The target is the ribosome-associated translation inhibitor RaiA from Vibrio.

Target sequence: MIKINSNSLEVTDAIRAHADKVIGKISEHFHMDSANISYSAEGSQFKAVIEFRSGKLQATGTATDHDLYKALTDSANKVERQLKDQKEKSL

Starting binder: MNDSTLSPRQRAIAIQYFRSLKRHARNPDSEGAIFARQNAREQARFYGKRSPRAARMYRRIIAQ

All structures and binding effects here come from computation, not measurement.

## Candidate 1

How does predicted binding shift with E31L/Q38G/Q43N? On the binder's second helix, Glu31 forms a salt bridge with target Lys21 and a hydrogen bond with Tyr69, while Gln38 and Gln43 touch target Ala14 and Thr12, respectively.

Predicted binding shifts sharply downward, so the starting binder remains the reference. No reliable pose emerges. Leucine cannot make glutamate's polar contacts and glycine tends to loosen helices, so either could contribute.

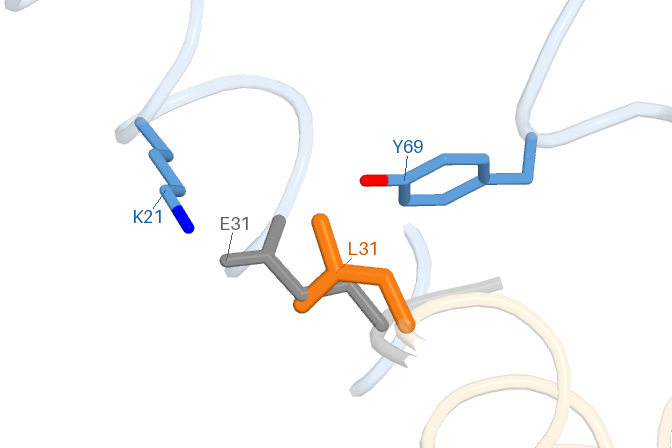
E31L overlaid on the reference pose, with the old side chain gray, the new one orange, and target Lys21 and Tyr69 blue. The close-ups each come from a single predicted structure, whose polar contacts are dashed; a bond that most other predictions lack is treated as absent in the text.

## Candidate 2

What happens with E31W/F46H, which replaces the same glutamate along with binder Phe46, a second-helix residue resting against target Glu10?

Binding is predicted to deteriorate greatly. The binder's placement is uncertain, but a bulky, neutral tryptophan cannot pair with the charge of target Lys21, which may explain part of the loss.

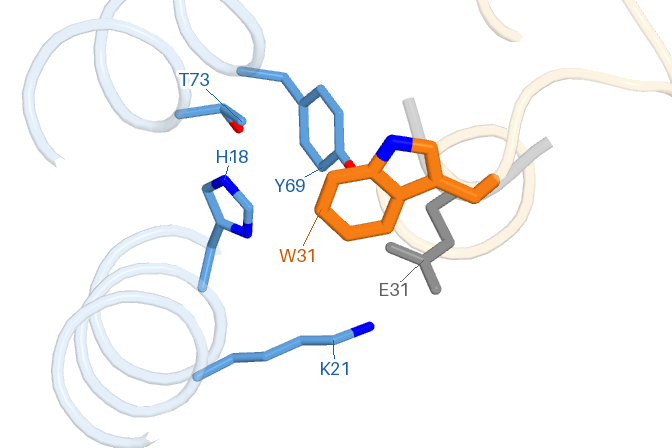
E31W overlaid on the reference pose near target His18, Lys21 and Tyr69.

## Candidate 3

Does Y17L/K22I/F35Y give better computed affinity than the reference? On the binder's first helix, Tyr17 touches target Phe46 and Lys22 has no steady partner. On the second, Phe35 nestles among target Ala14, Ile15, His18, Leu68 and Tyr69.

No, predicted affinity is poorer, and the new contacts are unresolved. That largely nonpolar pocket may disfavor an added hydroxyl, though the other mutations could also matter.

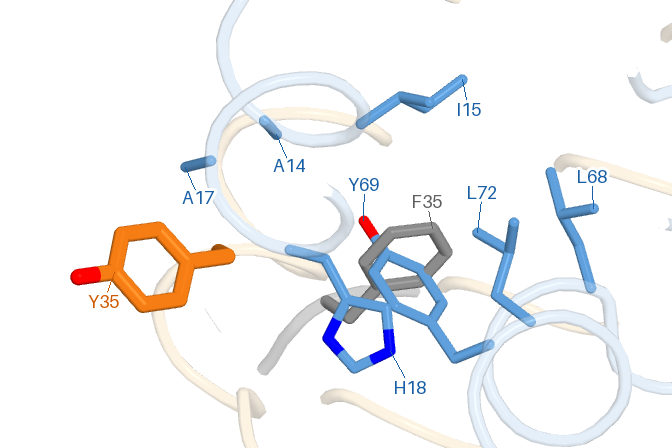
F35Y among target Ile15, His18, Leu68 and Tyr69.

## Candidate 4

Is predicted binding diminished by Q16L/Q43I? Gln16, on the binder's first helix, hydrogen-bonds to the backbone of target Gly43 and lies against Ser44 and Phe46. Binder Gln43 touches target Thr12.

No, computed binding stays about level, and the reference is kept. Leu16 retains the packing without the hydrogen bond, and Ile43 still meets target Thr12. Elsewhere, gains and losses around target Leu68, Tyr69 and Ile15 may cancel.

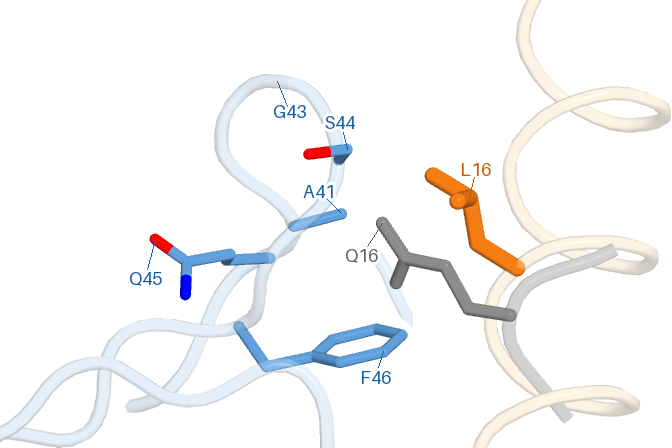
Q16L beside target Gly43, Ser44 and Phe46.

## Candidate 5

Is the binder predicted to bind better with Q16R/R23K/E42V? Gln16 meets the target's Gly43 loop, and binder Arg23 touches target His66. Binder Glu42, on the second helix, lies against target Thr12 and Asp13 and hydrogen-bonds to the backbone of Asp13 and Ala14.

No, it is predicted to bind worse, with no dependable pose. The glutamate appears to cap the start of a target helix, which valine cannot do, but its share of the loss is unknown.

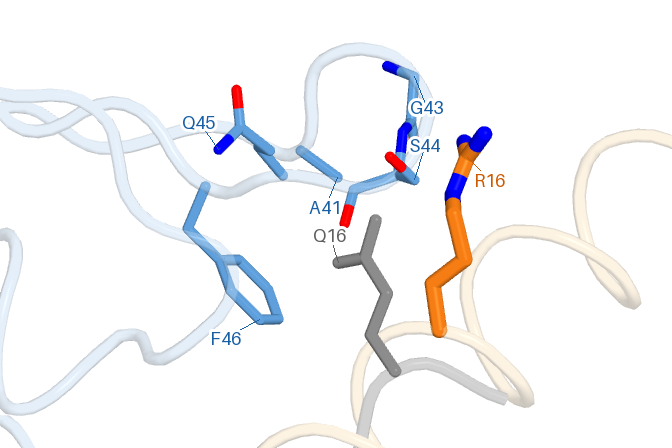
Q16R overlaid on the reference pose near target Gly43, Ser44 and Phe46.

## Candidate 6

Is the modelled interaction likely to be reinforced by R9M/E31D/E42D? Binder Arg9, on the first helix, touches target Ser8, while the two glutamates reach target Lys21 and the Asp13–Ala14 backbone.

No, it is expected to be undermined. The geometry is unsettled, but aspartate keeps the charge on a shorter side chain, so reach may matter at these sites.

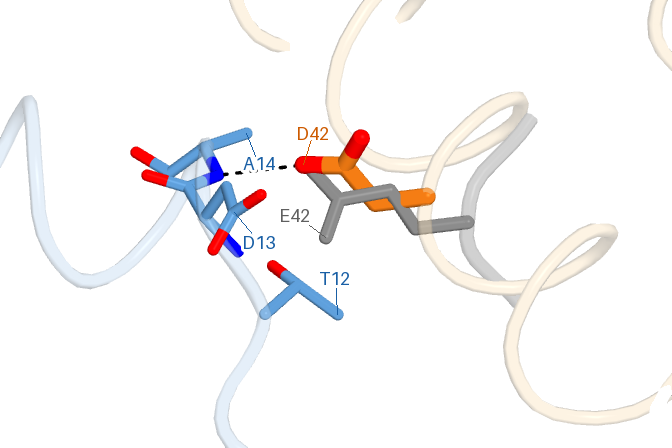
E42D beside target Thr12, Asp13 and Ala14.

## Candidate 7

Which way does computed binding move, if at all, with H24K/E42H? His24, on the binder's first helix, hydrogen-bonds to target Asp67. Binder Glu42 holds the target backbone despite sitting near the negative charge of Asp13.

Predicted binding moves downward, and no clear pose results. Any relief of charge repulsion may be outweighed by disrupted hydrogen bonds at either position.

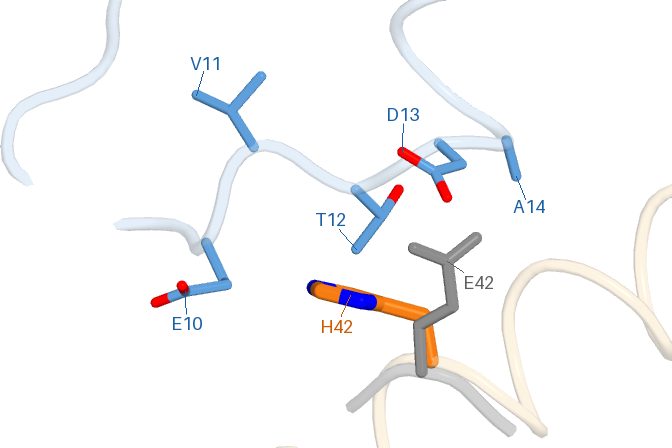
E42H overlaid on the reference pose near target Thr12, Asp13 and Ala14.

## Candidate 8

What becomes of predicted binding with I13Y/E31K/F46L? Ile13, on the binder's first helix, contacts target Ser8, Leu9 and Ala41. Binder Glu31 pairs with target Lys21, and binder Phe46 meets target Glu10.

Modelled binding deteriorates severely, leaving the contacts uncertain. Lys31 would face another positive charge and Tyr13 may crowd its site, though neither effect is isolated.

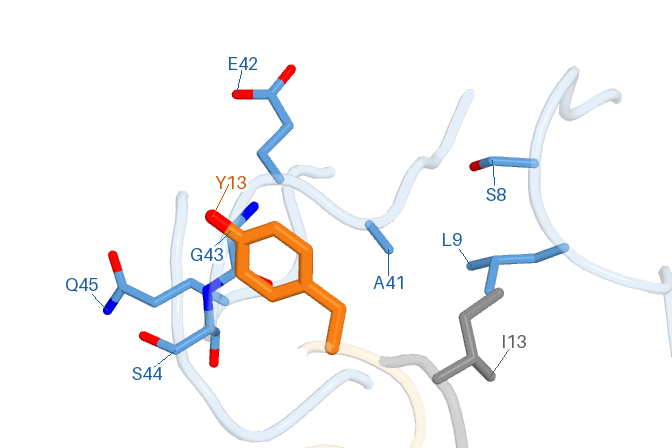
I13Y overlaid on the reference pose near target Ser8, Leu9 and Ala41.

## Candidate 9

Does Q16L/Q43I/F46K improve on the reference's computed affinity? The two glutamines contact the target's Gly43 loop and Thr12, and binder Phe46 sets its ring against target Glu10.

Yes, predicted affinity is far better, and this becomes the reference. Leu16 rests on target Ser44 and Phe46, Ile43 and Lys46 both touch target Glu10, and Lys46 hydrogen-bonds to the backbone of target Val11. Since Q16L/Q43I alone changes little, F46K accounts for the gain in this background. A flexible, positive side chain plausibly suits the acidic loop, although no salt bridge appears.

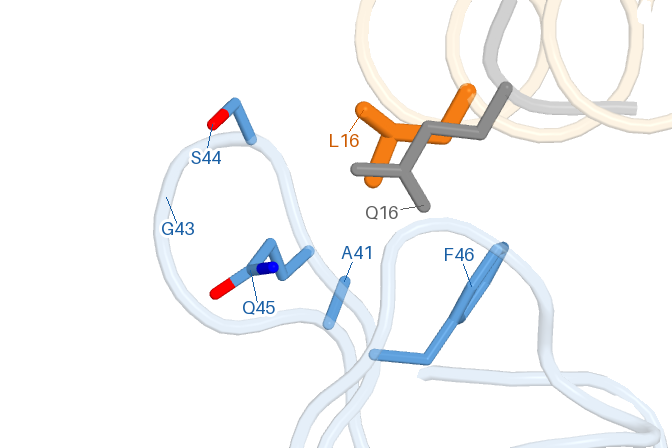
Q16L near target Gly43, Ser44 and Phe46.

## Candidate 10

Does L16Y/F35I/E42K diminish predicted binding? Binder Leu16 lies against target Ser44 and Phe46, while binder Phe35 fills the pocket by target Ile15 and Glu42 bonds to the nearby target backbone.

Yes, computed binding is greatly diminished, with no trustworthy pose. Isoleucine may underfill the pocket, and lysine cannot accept the backbone's hydrogen bonds, whatever its attraction to target Asp13.

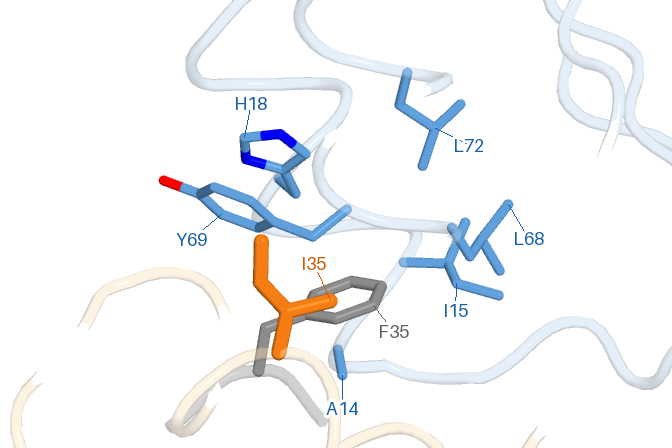
F35I overlaid on the reference pose among target Ile15, His18, Leu68 and Tyr69.

## Candidate 11

Is the target expected to be bound better with R9M/R23Y? On the binder's first helix, Arg9 now only grazes target Ser8 and Ala41, while Arg23 leans on target His66.

No, predicted binding is far worse. Met9 finds no steady partner, and Tyr23 merely brushes target Asp67. Binder Glu31 also leaves target Lys21 and Tyr69 for Thr73, suggesting that the disturbance spreads across the interface.

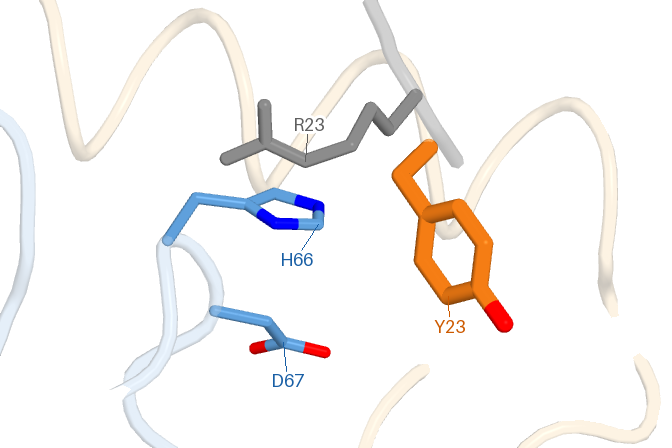
R23Y beside target His66 and Asp67.

## Candidate 12

Should Y17L/I43R reinforce the modelled interaction? Binder Tyr17 rests against target Phe46, and binder Ile43 against target Glu10.

No, it is predicted to be badly undermined. Leu17 keeps its partner, but Arg43 meets target Leu9 instead. Binder Lys46 loses its backbone hydrogen bond, and His24 its packing against target Asp67. Losing an aromatic ring or placing a second positive charge near Lys46 could be responsible.

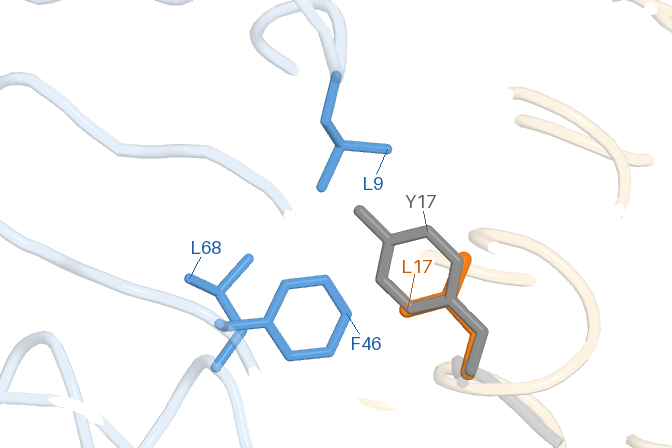
Y17L near target Leu9, Phe46 and Leu68.

## Candidate 13

How does computed binding respond to I13T/F18R? Both sit on the binder's first helix, where Ile13 touches target Leu9 and Phe18 makes no lasting target contact.

Predicted binding shifts upward, and both mutations join the reference. Thr13 still touches target Leu9, Arg18 has no steady partner, and binder Lys46 loses its bond to target Val11. The contacts do not explain the gain.

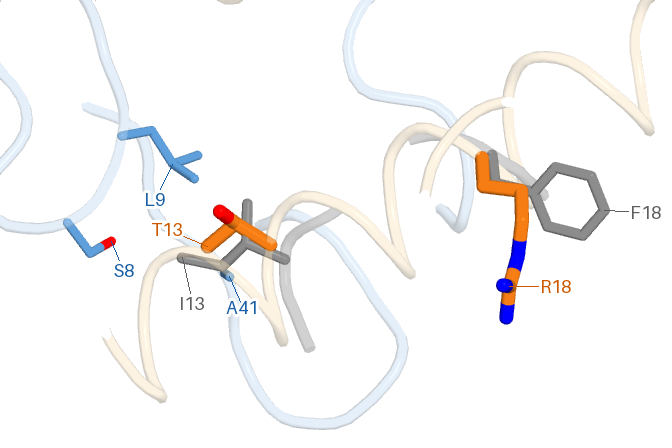
I13T/F18R with target Ser8, Leu9 and Ala41.

## Candidate 14

What happens when the binder carries R9H/L16F/F35K? Arg9 skims target Ser8, Leu16 contacts target Ser44 and Phe46, and Phe35 occupies the pocket lined by target Ile15 and Leu68.

Binding is expected to deteriorate steeply. No pose is convincing, but burying a charged lysine in that pocket would probably be costly.

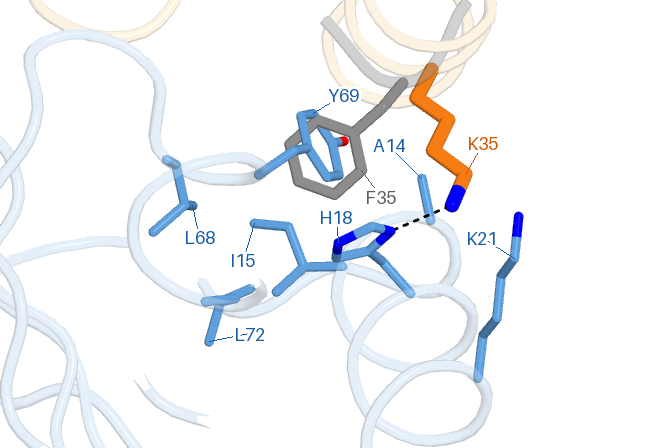
F35K among target Ile15, His18, Leu68 and Tyr69.

## Candidate 15

Does F35I/Y47F offer better predicted affinity than the reference? It changes the same pocket residue together with binder Tyr47, on the second helix, which scarcely reaches target Glu10.

No, computed affinity is far poorer, and the placement is unclear. Given Tyr47's marginal contact, the likelier cause is that branched isoleucine cannot reproduce Phe35's broad, flat surface.

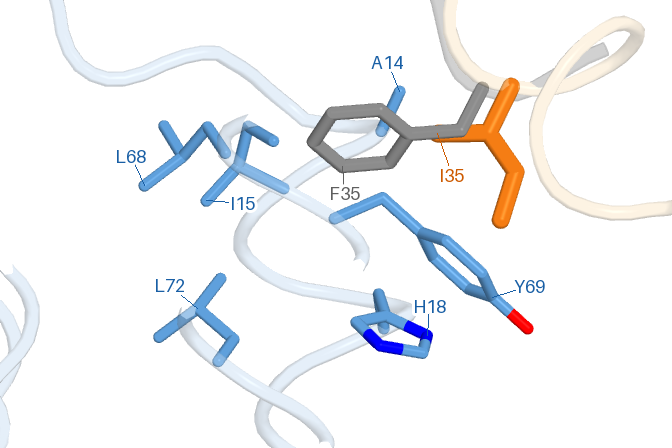
F35I among target Ala14, Ile15, His18 and Tyr69.

## Candidate 16

Is predicted binding reduced in S20R/N39V/I43Y? Binder Ser20, on the first helix, hydrogen-bonds to target Asp67. On the second, Asn39 hydrogen-bonds to target Thr12 and touches Ile15, while Ile43 meets target Glu10.

Yes, modelled binding is much reduced. Arg20 and Tyr43 bond to the backbone of target His66 and Glu10, respectively, and Val39 still touches target Ile15. These contacts apparently fail to replace the hydrogen bonds of the small polar residues.

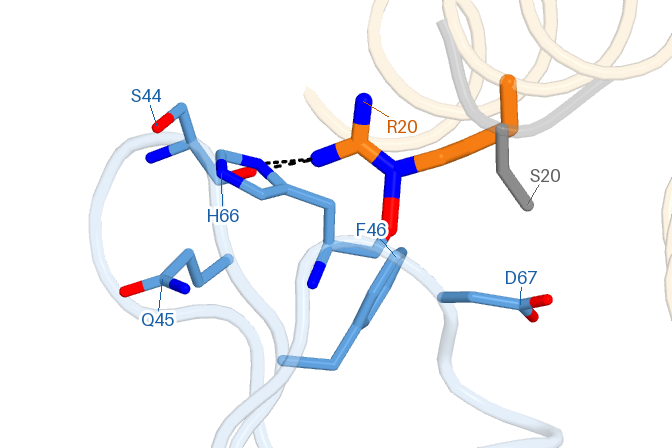
S20R near target Phe46, His66 and Asp67.

## Candidate 17

Is G32E/K46R expected to make the binder hold on better? On its second helix, Gly32 lightly touches target Tyr69 and Lys46 lies along target Glu10.

No, predicted binding is much worse, even though Arg46 forms a salt bridge with target Glu10 and bonds to the Val11 backbone. Glu32 now presses on target Tyr69, which binder Glu31 no longer contacts, and binder Thr13 leaves target Leu9. Added bulk and charge at position 32 may displace its neighbor, so arginine need not be the cause.

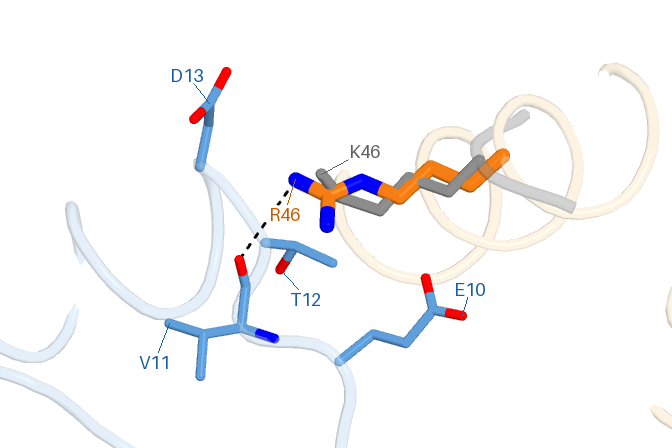
K46R beside target Glu10, Val11 and Thr12.

## Candidate 18

Is I43K/K46I likely to strengthen the modelled interaction? It swaps two binder residues that both touch target Glu10.

No, the interaction is predicted to weaken greatly. Lys43 forms a salt bridge with target Glu10 and touches Thr12, while Ile46 stays against Glu10. Composition is unchanged, so where the lysine sits appears to matter more than gaining a salt bridge.

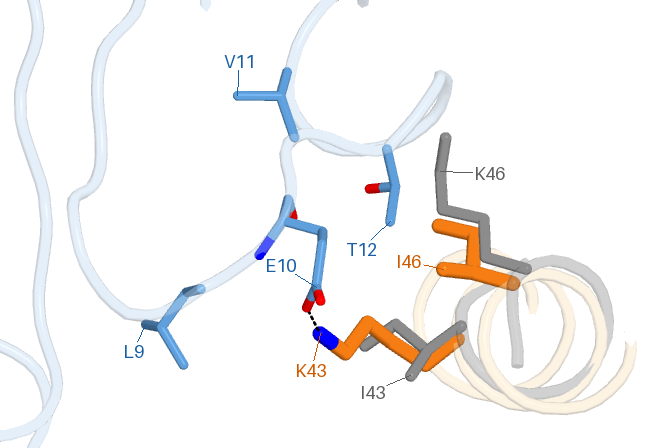
I43K/K46I beside target Glu10, Val11 and Thr12.

## Candidate 19

How, if at all, does S20A/E42L shift predicted binding? Binder Ser20 hydrogen-bonds to target Asp67, and binder Glu42 to the backbone of target Asp13 and Ala14.

Computed binding shifts downward. Ala20 only grazes target His66 and Asp67, while Leu42 lies against target Thr12, Asp13 and Ala14. Although binder Lys46 regains its bond to target Val11, the hydrogen bonds lost at the mutated sites probably count for more.

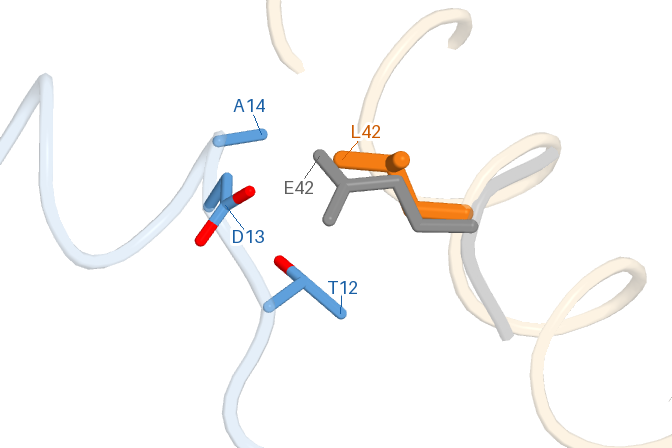
E42L beside target Thr12, Asp13 and Ala14.

## What RaiA wants from a binder

The best design is candidate 13, which carries I13T/Q16L/F18R/Q43I/F46K and is predicted to bind far better than the start, with a confidently modelled interface.

Final binder: MNDSTLSPRQRATAILYRRSLKRHARNPDSEGAIFARQNAREIARKYGKRSPRAARMYRRIIAQ

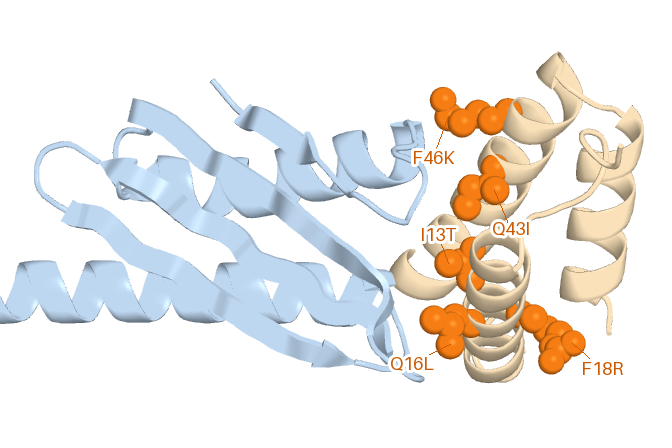
The final complex, with the target pale blue, the binder pale orange and the side chains that differ from the start as orange spheres.

On the binder's second helix, the predictions favor phenylalanine at 35 for the nonpolar pocket, glutamate at 31 for target Lys21 and Tyr69, and glutamate at 42 for the backbone of target Asp13 and Ala14. They also favor asparagine at 39 for target Thr12 and lysine at 46 beside target Glu10, with isoleucine accommodated at 43.

On the first helix, they favor Leu16 and Tyr17 against target Phe46, the hydrogen-bonding Ser20 and His24 at target Asp67, and Arg23 against target His66. Thr13 and Arg18 help as a pair, for unclear reasons.

The evidence is most direct for Lys46, since the other preferences are inferred from combined mutations. With that caution, the predictions argue against replacing Phe35, shortening or removing either interface glutamate, crowding position 32, or trading small polar contacts for bulk. An extra salt bridge alone is no assurance of better predicted binding.